# Reading a Tyrosine-Rich Site on a Cytidine Deaminase, One Edit at a Time

The most distinctive residue of this site is a tyrosine at the end of a target helix, where the chain turns into a loop carrying two more tyrosines. The target is a cytidine deaminase from Chloroflexota, and the sequence shown may be only one domain of it. Enzymes of this family convert cytidine to uridine.

The binder is a small helical protein of 88 residues. Nothing here was tested in a lab: the structures are computed, and each effect was called from a prediction model's own score for the interface.

Target sequence: MEITQEEKAELIQRALEARKYVYAPYSNYAVGAALLTESGDIFHGVNVENASYPLSMCAERNAVFKSISRGHKKFKAIVVATENGGSPCGACRQVLSEFGLHTLVITVNGEGQPTLETTVGDLLPDAFRPQDLPTV

Starting binder sequence: DNSEERRMLREYREMFEEAERNGDFLGADLPLDVIITYMMVAFGRMPAFDMERAEEFFRRLQDAESLEELRALHDEIVAYFEEMLAAQ

In the starting model, that tyrosine, the target's Tyr21, met the binder's Tyr12, Met15, Leu30, Pro31 and Val34. To one side, the binder's Glu4 and Tyr38 reached polar groups on the target's loops. To the other, its Asp33 and Asp63 formed salt bridges with the target's Lys66 and Arg70. Each step below edited the current lead, which at first was this starting design.

## Step 1: E4P and M15A

So, the E4P and M15A variant versus the current lead: it was predicted to bind far weaker, and the lead stayed put. Both residues sat on the binder's helix 1. Glu4 had hydrogen-bonded to the target's Tyr23 and Tyr26 and to the backbone of Ala51, while Met15 had rested on Tyr21. The model could not place the variant reliably, so its new contacts are unknown. Proline cannot replace glutamate's charged, hydrogen-bonding side chain, which may explain the drop, but M15A was not tested apart.

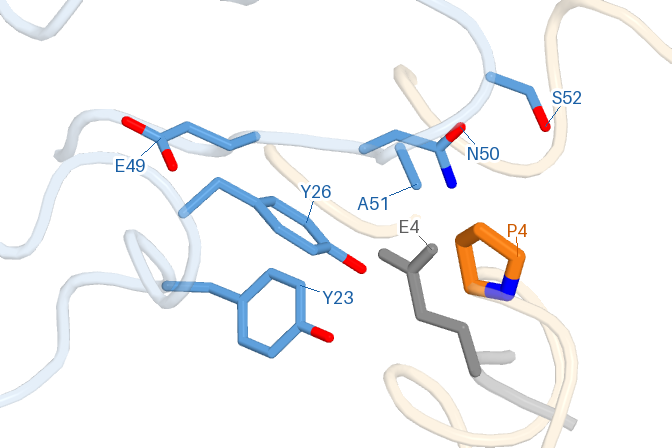
E4P beside the target's Tyr23, Tyr26 and Asn50, with the old side chain gray, the new one orange and the target blue, laid onto the earlier design's pose. In every panel, a dashed line is a polar contact in that particular model; some don't hold up in repeat predictions, and the text doesn't count them.

## Step 2: M8F, L26I and D63E

With M8F, L26I and D63E assessed together, the binder was predicted to underperform the current lead by a wide margin, and none was kept. Met8, on helix 1, had touched the target's Tyr23; Leu26, on helix 2, had covered Glu17; Asp63, on helix 3, had paired with Arg70. No trustworthy pose came back. Phenylalanine's bulkier ring may have fitted poorly at position 8, but three edits at once leave the cause open.

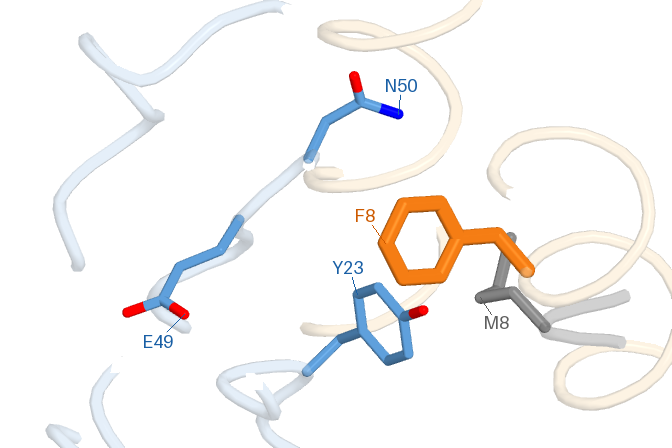
M8F near the target's Tyr23, Glu49 and Asn50, laid onto the earlier design's pose.

## Step 3: M15E and L30I

Binding after M15E and L30I was predicted to be far weaker, so the lead did not change. Leu30, in the middle of the binder's helix 2, had lain against the target's Glu17, Ala18, Tyr21 and His44, while Met15 had touched Tyr21 from helix 1. The variant's pose was too uncertain to read. Placing a charge where a greasy methionine had met an aromatic ring is a plausible cause, though the subtler L30I change could also matter.

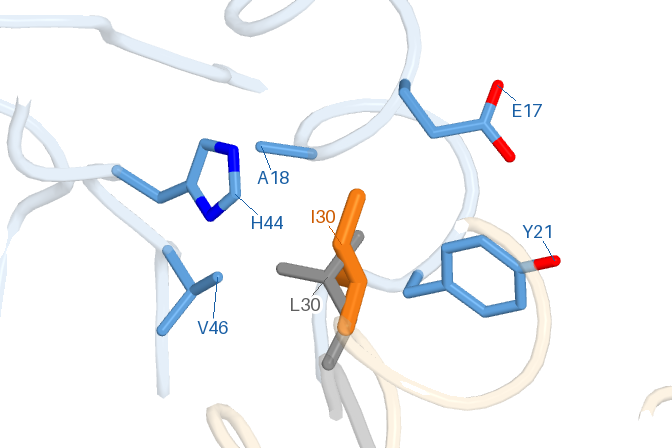
L30I among the target's Glu17, Ala18, Tyr21, His44 and Val46.

## Step 4: Y12F and M40L

For the Y12F and M40L variant, the interface with the target was predicted to be far worse, and both edits were dropped. On helix 1, Tyr12's side chain had hydrogen-bonded to the backbone of the target's Tyr21 and Val22; on helix 2, Met40 had rested on Phe65. Again the model settled on no dependable pose. Phenylalanine lacks tyrosine's hydroxyl and cannot make those hydrogen bonds, a likely part of the loss.

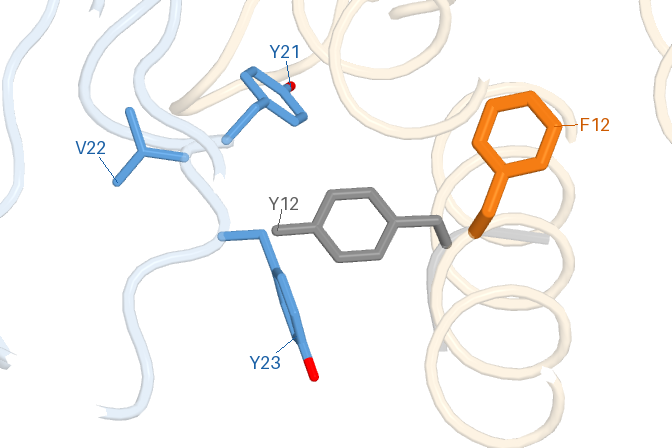
Y12F beside the target's Tyr21, Val22 and Tyr23, laid onto the earlier design's pose.

## Step 5: M15K and L85M

So, the M15K and L85M variant versus the current lead: it was predicted to bind tighter. Both edits were carried forward in a new lead. At position 15, the methionine's contact with the target's Tyr21 shrank to a faint touch from lysine. Position 85, on helix 4, had no steady contact with the target before or after. The listed contacts therefore do not explain the gain, and neither edit can claim it.

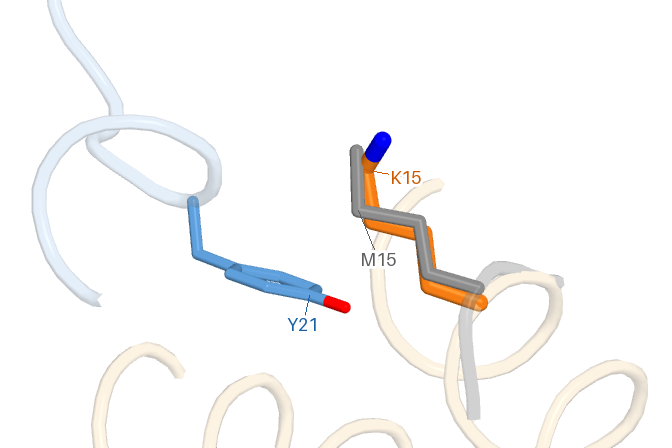
M15K next to the target's Tyr21.

## Step 6: L26N and L30T

With L26N and L30T assessed together, the binder was predicted to fall far short of the current lead, which was retained. These neighbors on helix 2 had both covered the target's Glu17, and Leu30 had also reached Ala18, Tyr21 and His44. The variant had no reliable pose. Both replacements are more polar than leucine, so a loss of greasy contact probably hurt, but the pair cannot be separated.

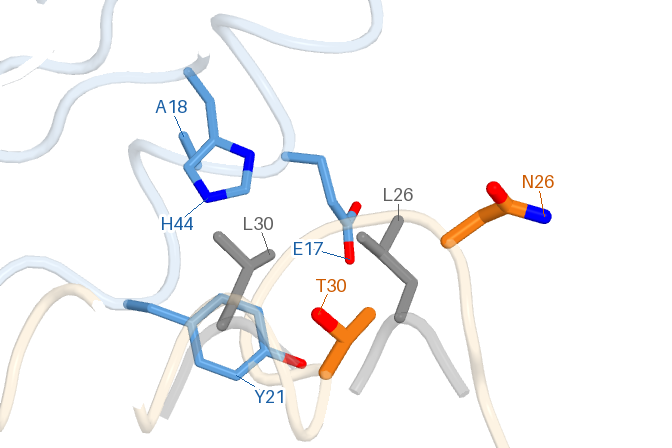
L30T and L26N near the target's Glu17, Ala18, Tyr21 and His44, laid onto the earlier design's pose.

## Step 7: E55Q and Q62R

Binding after E55Q and Q62R was predicted to be far weaker, and the lead stood. On helix 3, Glu55 had touched the target's Phe65 and Ser69, while Gln62 had hydrogen-bonded to the backbone of Ile42 and lain against Phe43. The model gave no firm placement for the variant. Arginine at 62 would add positive charge close to the target's Arg70, a plausible source of repulsion, though E55Q may share the blame.

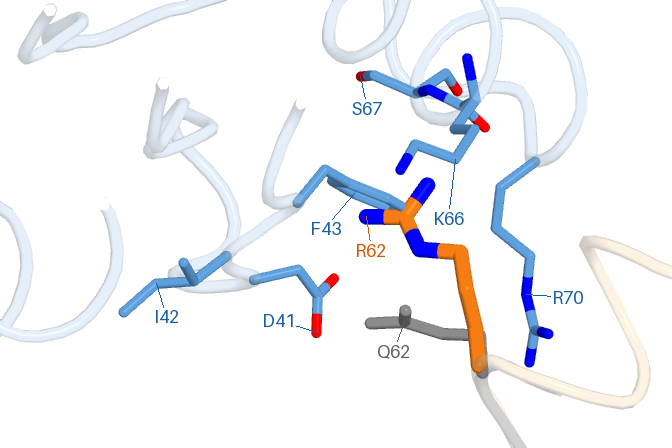
Q62R near the target's Ile42, Phe43, Lys66 and Arg70, laid onto the earlier design's pose.

## Step 8: V41Y and F58Q

For the V41Y and F58Q variant, the interface with the target was predicted to be far worse, so neither edit was kept. Val41, on helix 2, had touched the target's Met57; Phe58, on helix 3, had covered Phe65 and Lys66. The new pose was too doubtful to interpret. Tyrosine is much larger than valine and glutamine more polar than phenylalanine. Either mismatch could be responsible.

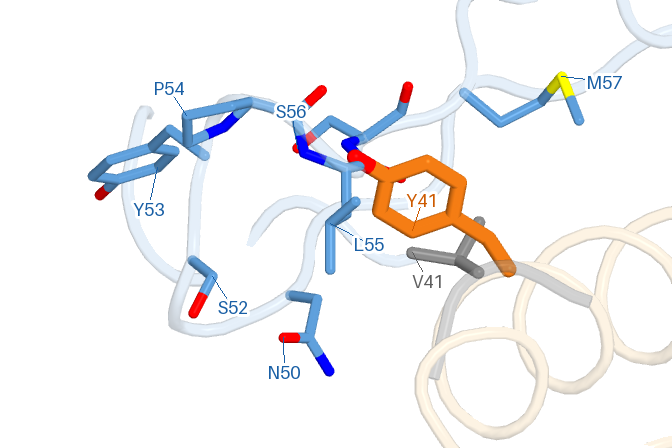
V41Y beside the target's Asn50, Tyr53, Ser56 and Met57, laid onto the earlier design's pose.

## Step 9: L26I and F58M

So, the L26I and F58M variant versus the current lead: the two were predicted to bind about the same, and the lead was left unchanged. Ile26 still covered the target's Glu17. Met58 kept Lys66 but lost Phe65, while the binder's Arg59 gained a hydrogen bond to Ser69 and its Gln62 a contact with Arg70. Both replacements stayed greasy, which may be why they were tolerated. The result also makes L26I a less likely culprit in step 2.

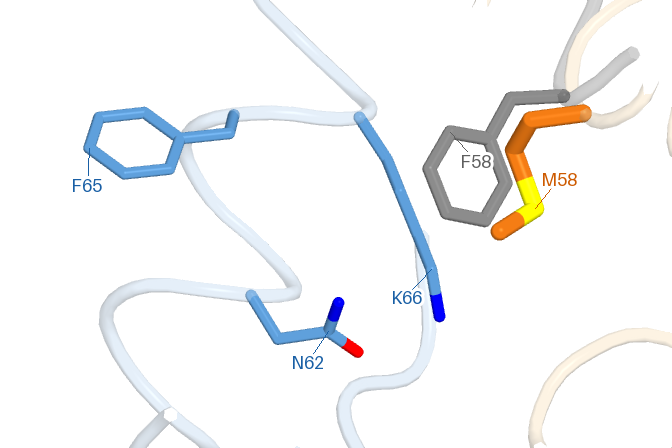
F58M near the target's Asn62, Phe65 and Lys66.

## Step 10: E4S, E11Q and F58I

With E4S, E11Q and F58I assessed together, the binder was predicted to underperform the current lead heavily, and all three were dropped. Glu4 had hydrogen-bonded to the target's Tyr26 and Asn50 and to Ala51's backbone. Glu11, also on helix 1, had only grazed Tyr23, and Phe58 had covered Phe65 and Lys66. No pose could be trusted. Serine is shorter than glutamate and uncharged, so it may not have spanned the same contacts, but the other edits remain suspects.

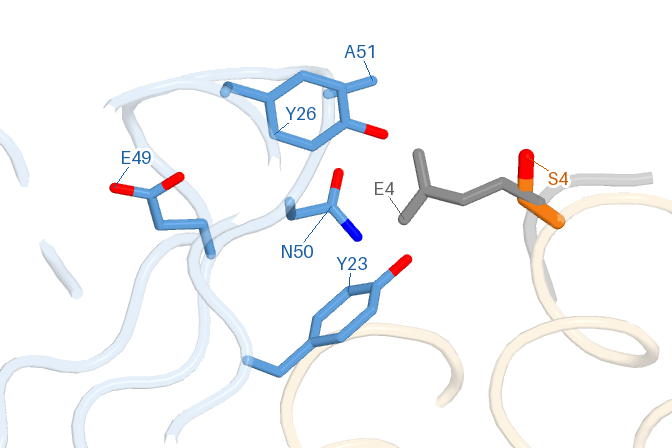
E4S beside the target's Tyr23, Tyr26, Asn50 and Ala51.

## Step 11: E4A and D63S

Binding after E4A and D63S was predicted to be far weaker, leaving the lead in place. Glu4 had held its polar contacts with Tyr26, Asn50 and Ala51, and Asp63 its salt bridge with the target's Arg70. The variant's placement was unreliable. Both edits removed a negative charge, and alanine cannot hydrogen-bond through its side chain. Losing these polar anchors is a reasonable explanation, without showing which mattered more.

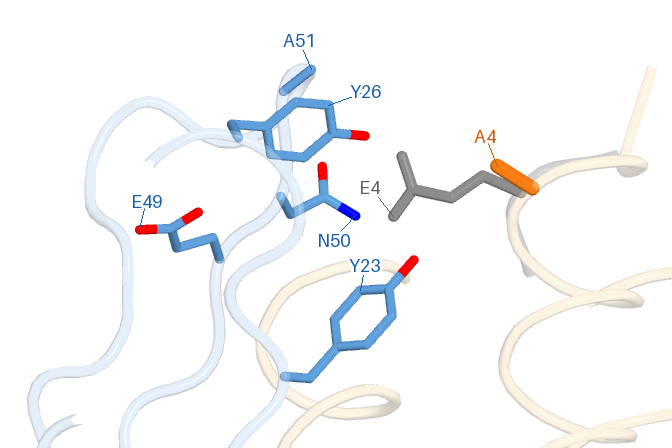
E4A near the target's Tyr23, Tyr26, Asn50 and Ala51.

## Step 12: E17D, A54I and R59D

For the E17D, A54I and R59D variant, the interface with the target was predicted to be better, and all three edits entered the new lead. The binder's positions 17, on helix 1, and 54, on helix 3, had no steady target contact before or after. At 59, on helix 3, the backbone hydrogen bond to the target's Arg70 persisted, and aspartate added a salt bridge with it. Swapping like charges for opposite ones probably helped, though the edits were not tested singly.

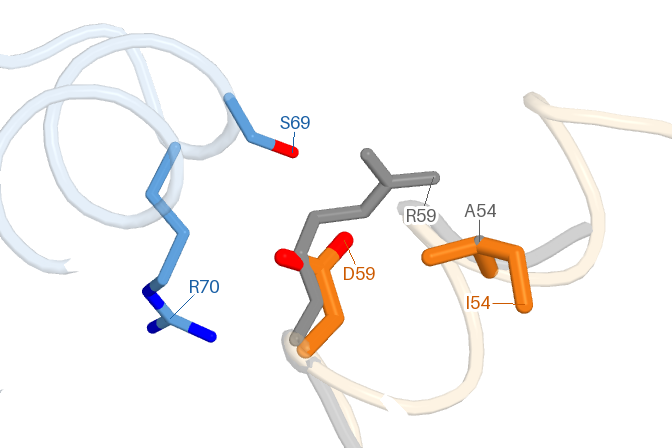
R59D and A54I near the target's Ser69 and Arg70.

## Step 13: K15R, D29S and Q62E

So, the K15R, D29S and Q62E variant versus the current lead: it was predicted to bind weaker, and the lead held. Arg15 only skimmed the target's Lys20 and Tyr21, much as Lys15 had skimmed Tyr21. Ser29, on helix 2, lost a faint touch on His44, though the binder's Asp33 gained contact there. Glu62 stayed against Arg70 but lost the hydrogen bond to Ile42's backbone and the contact with Phe43. That loss may have outweighed the added charge, but the edits came together.

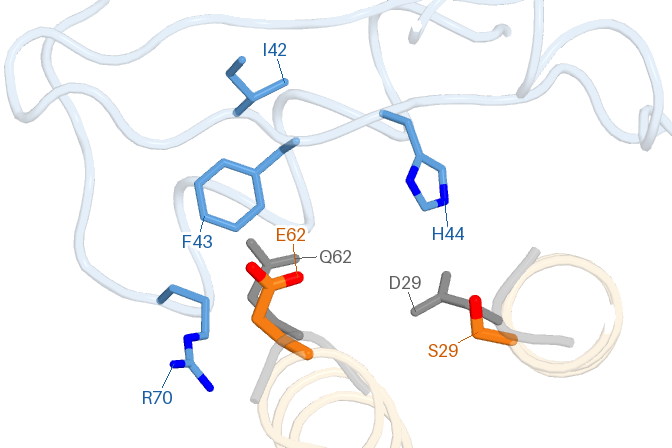
Q62E and D29S near the target's Ile42, Phe43, His44 and Arg70.

## Step 14: V41Q and E55N

With V41Q and E55N assessed together, the binder was predicted to underperform the current lead, and neither was adopted. Val41 had rested on the target's Asn50. Gln41 instead touched Val48 and Met57 and hydrogen-bonded to Ser56 and to Val48's backbone. Position 55 kept its faint touch on Phe65 and Ser69, and the binder's Asp29 gained a hydrogen bond to His44. The contacts do not explain the drop: more hydrogen bonds did not bring a better prediction.

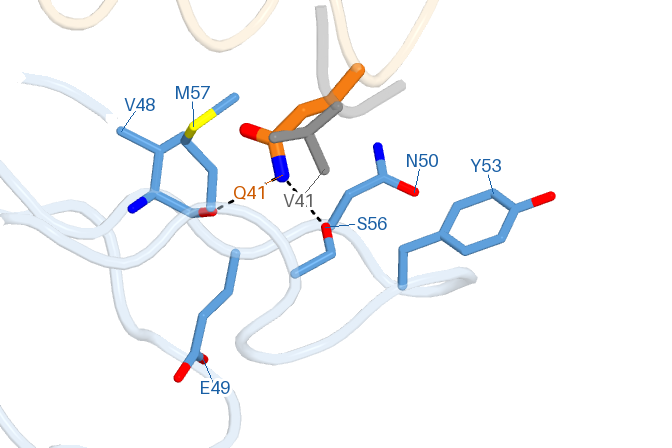
V41Q among the target's Val48, Asn50, Ser56 and Met57.

## Step 15: M8L and P31I

Binding after M8L and P31I was predicted to be stronger, and both edits joined the new lead. Leu8 still touched the target's Tyr23, and Ile31, on helix 2, still touched Tyr21. Elsewhere, the binder's Asp33 gained contact with Lys66, but Tyr12 lost its contact with Tyr21's side, and Asp24 came near the like-charged Glu17. This mixed picture does not account for the gain. It shows only that both greasy replacements suited their aromatic neighbors.

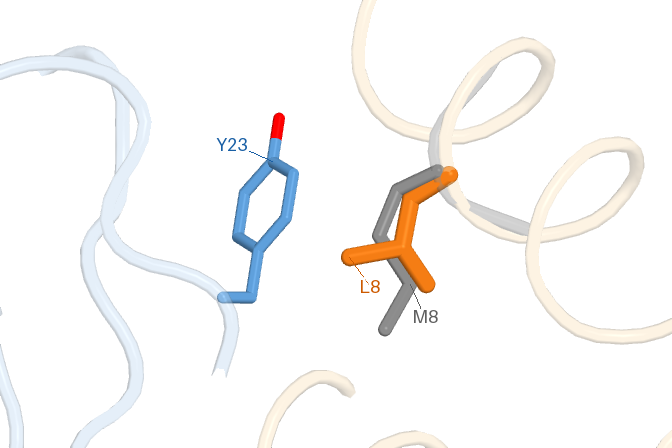
M8L beside the target's Tyr23.

## Step 16: L30Q and D59R

For the L30Q and D59R variant, the interface with the target was predicted to be far worse, so the lead was kept. Leu30 had covered the target's Glu17, Ala18, Tyr21 and His44, and Asp59 had paired with Arg70. The model found no dependable pose. Glutamine is a polar stand-in for a greasy leucine, and arginine would meet Arg70 with like charge. Either could have contributed.

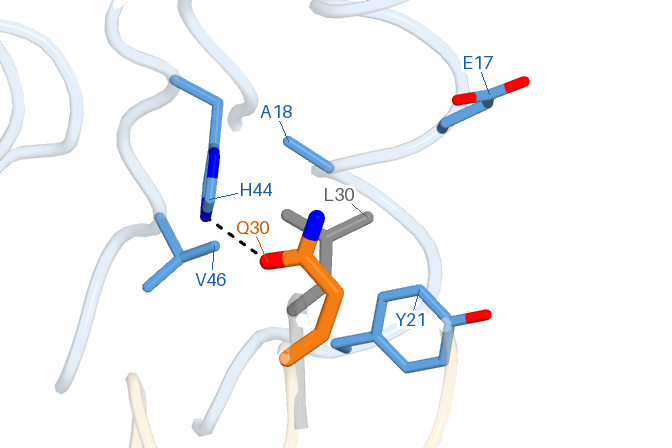
L30Q near the target's Glu17, Ala18, Tyr21, His44 and Val46.

## The overall best

The best design was the lead from step 15, predicted to bind far better than the start. It carried M8L, M15K, E17D, P31I, A54I, R59D and L85M.

Final binder sequence: DNSEERRLLREYREKFDEAERNGDFLGADLILDVIITYMMVAFGRMPAFDMERIEEFFDRLQDAESLEELRALHDEIVAYFEEMMAAQ

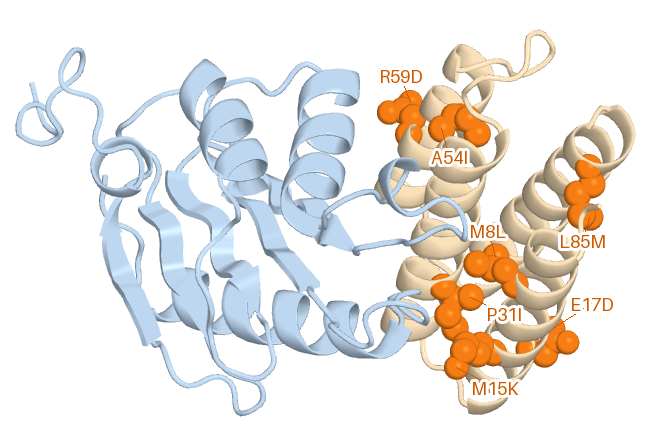
The whole final complex, with the target pale blue, the binder pale orange and the side chains that differ from the start shown as orange spheres.

## What this target wants from a binder

Around the target's Tyr21 and Glu17, the predictions favored greasy side chains. Leucine at binder position 30 looked most demanding: isoleucine, threonine and glutamine all came with large predicted losses, though always beside another edit. Position 26 accepted isoleucine, and isoleucine at 31 was part of a gain. Lysine at 15 also came with a gain, for reasons the contacts do not show.

Near Tyr23, Tyr26 and Asn50, the predictions favored glutamate at position 4, tyrosine at 12 for its hydrogen bonds to backbone, and leucine at 8. Every replacement tried at 4 arrived with a large predicted loss, but never alone.

Beside Arg70, they favored aspartate at 59 and 63, with glutamine at 62 reaching Ile42's backbone. Against Phe65 and Lys66, phenylalanine or methionine served at 58. Valine remained the best choice seen at 41.

What to avoid, on this evidence, is polar replacements at 30, extra positive charge facing Arg70, and the loss of Glu4's polar contacts. Because edits were always grouped, these are leanings to test one at a time, and whether any of these designs truly binds is still unknown.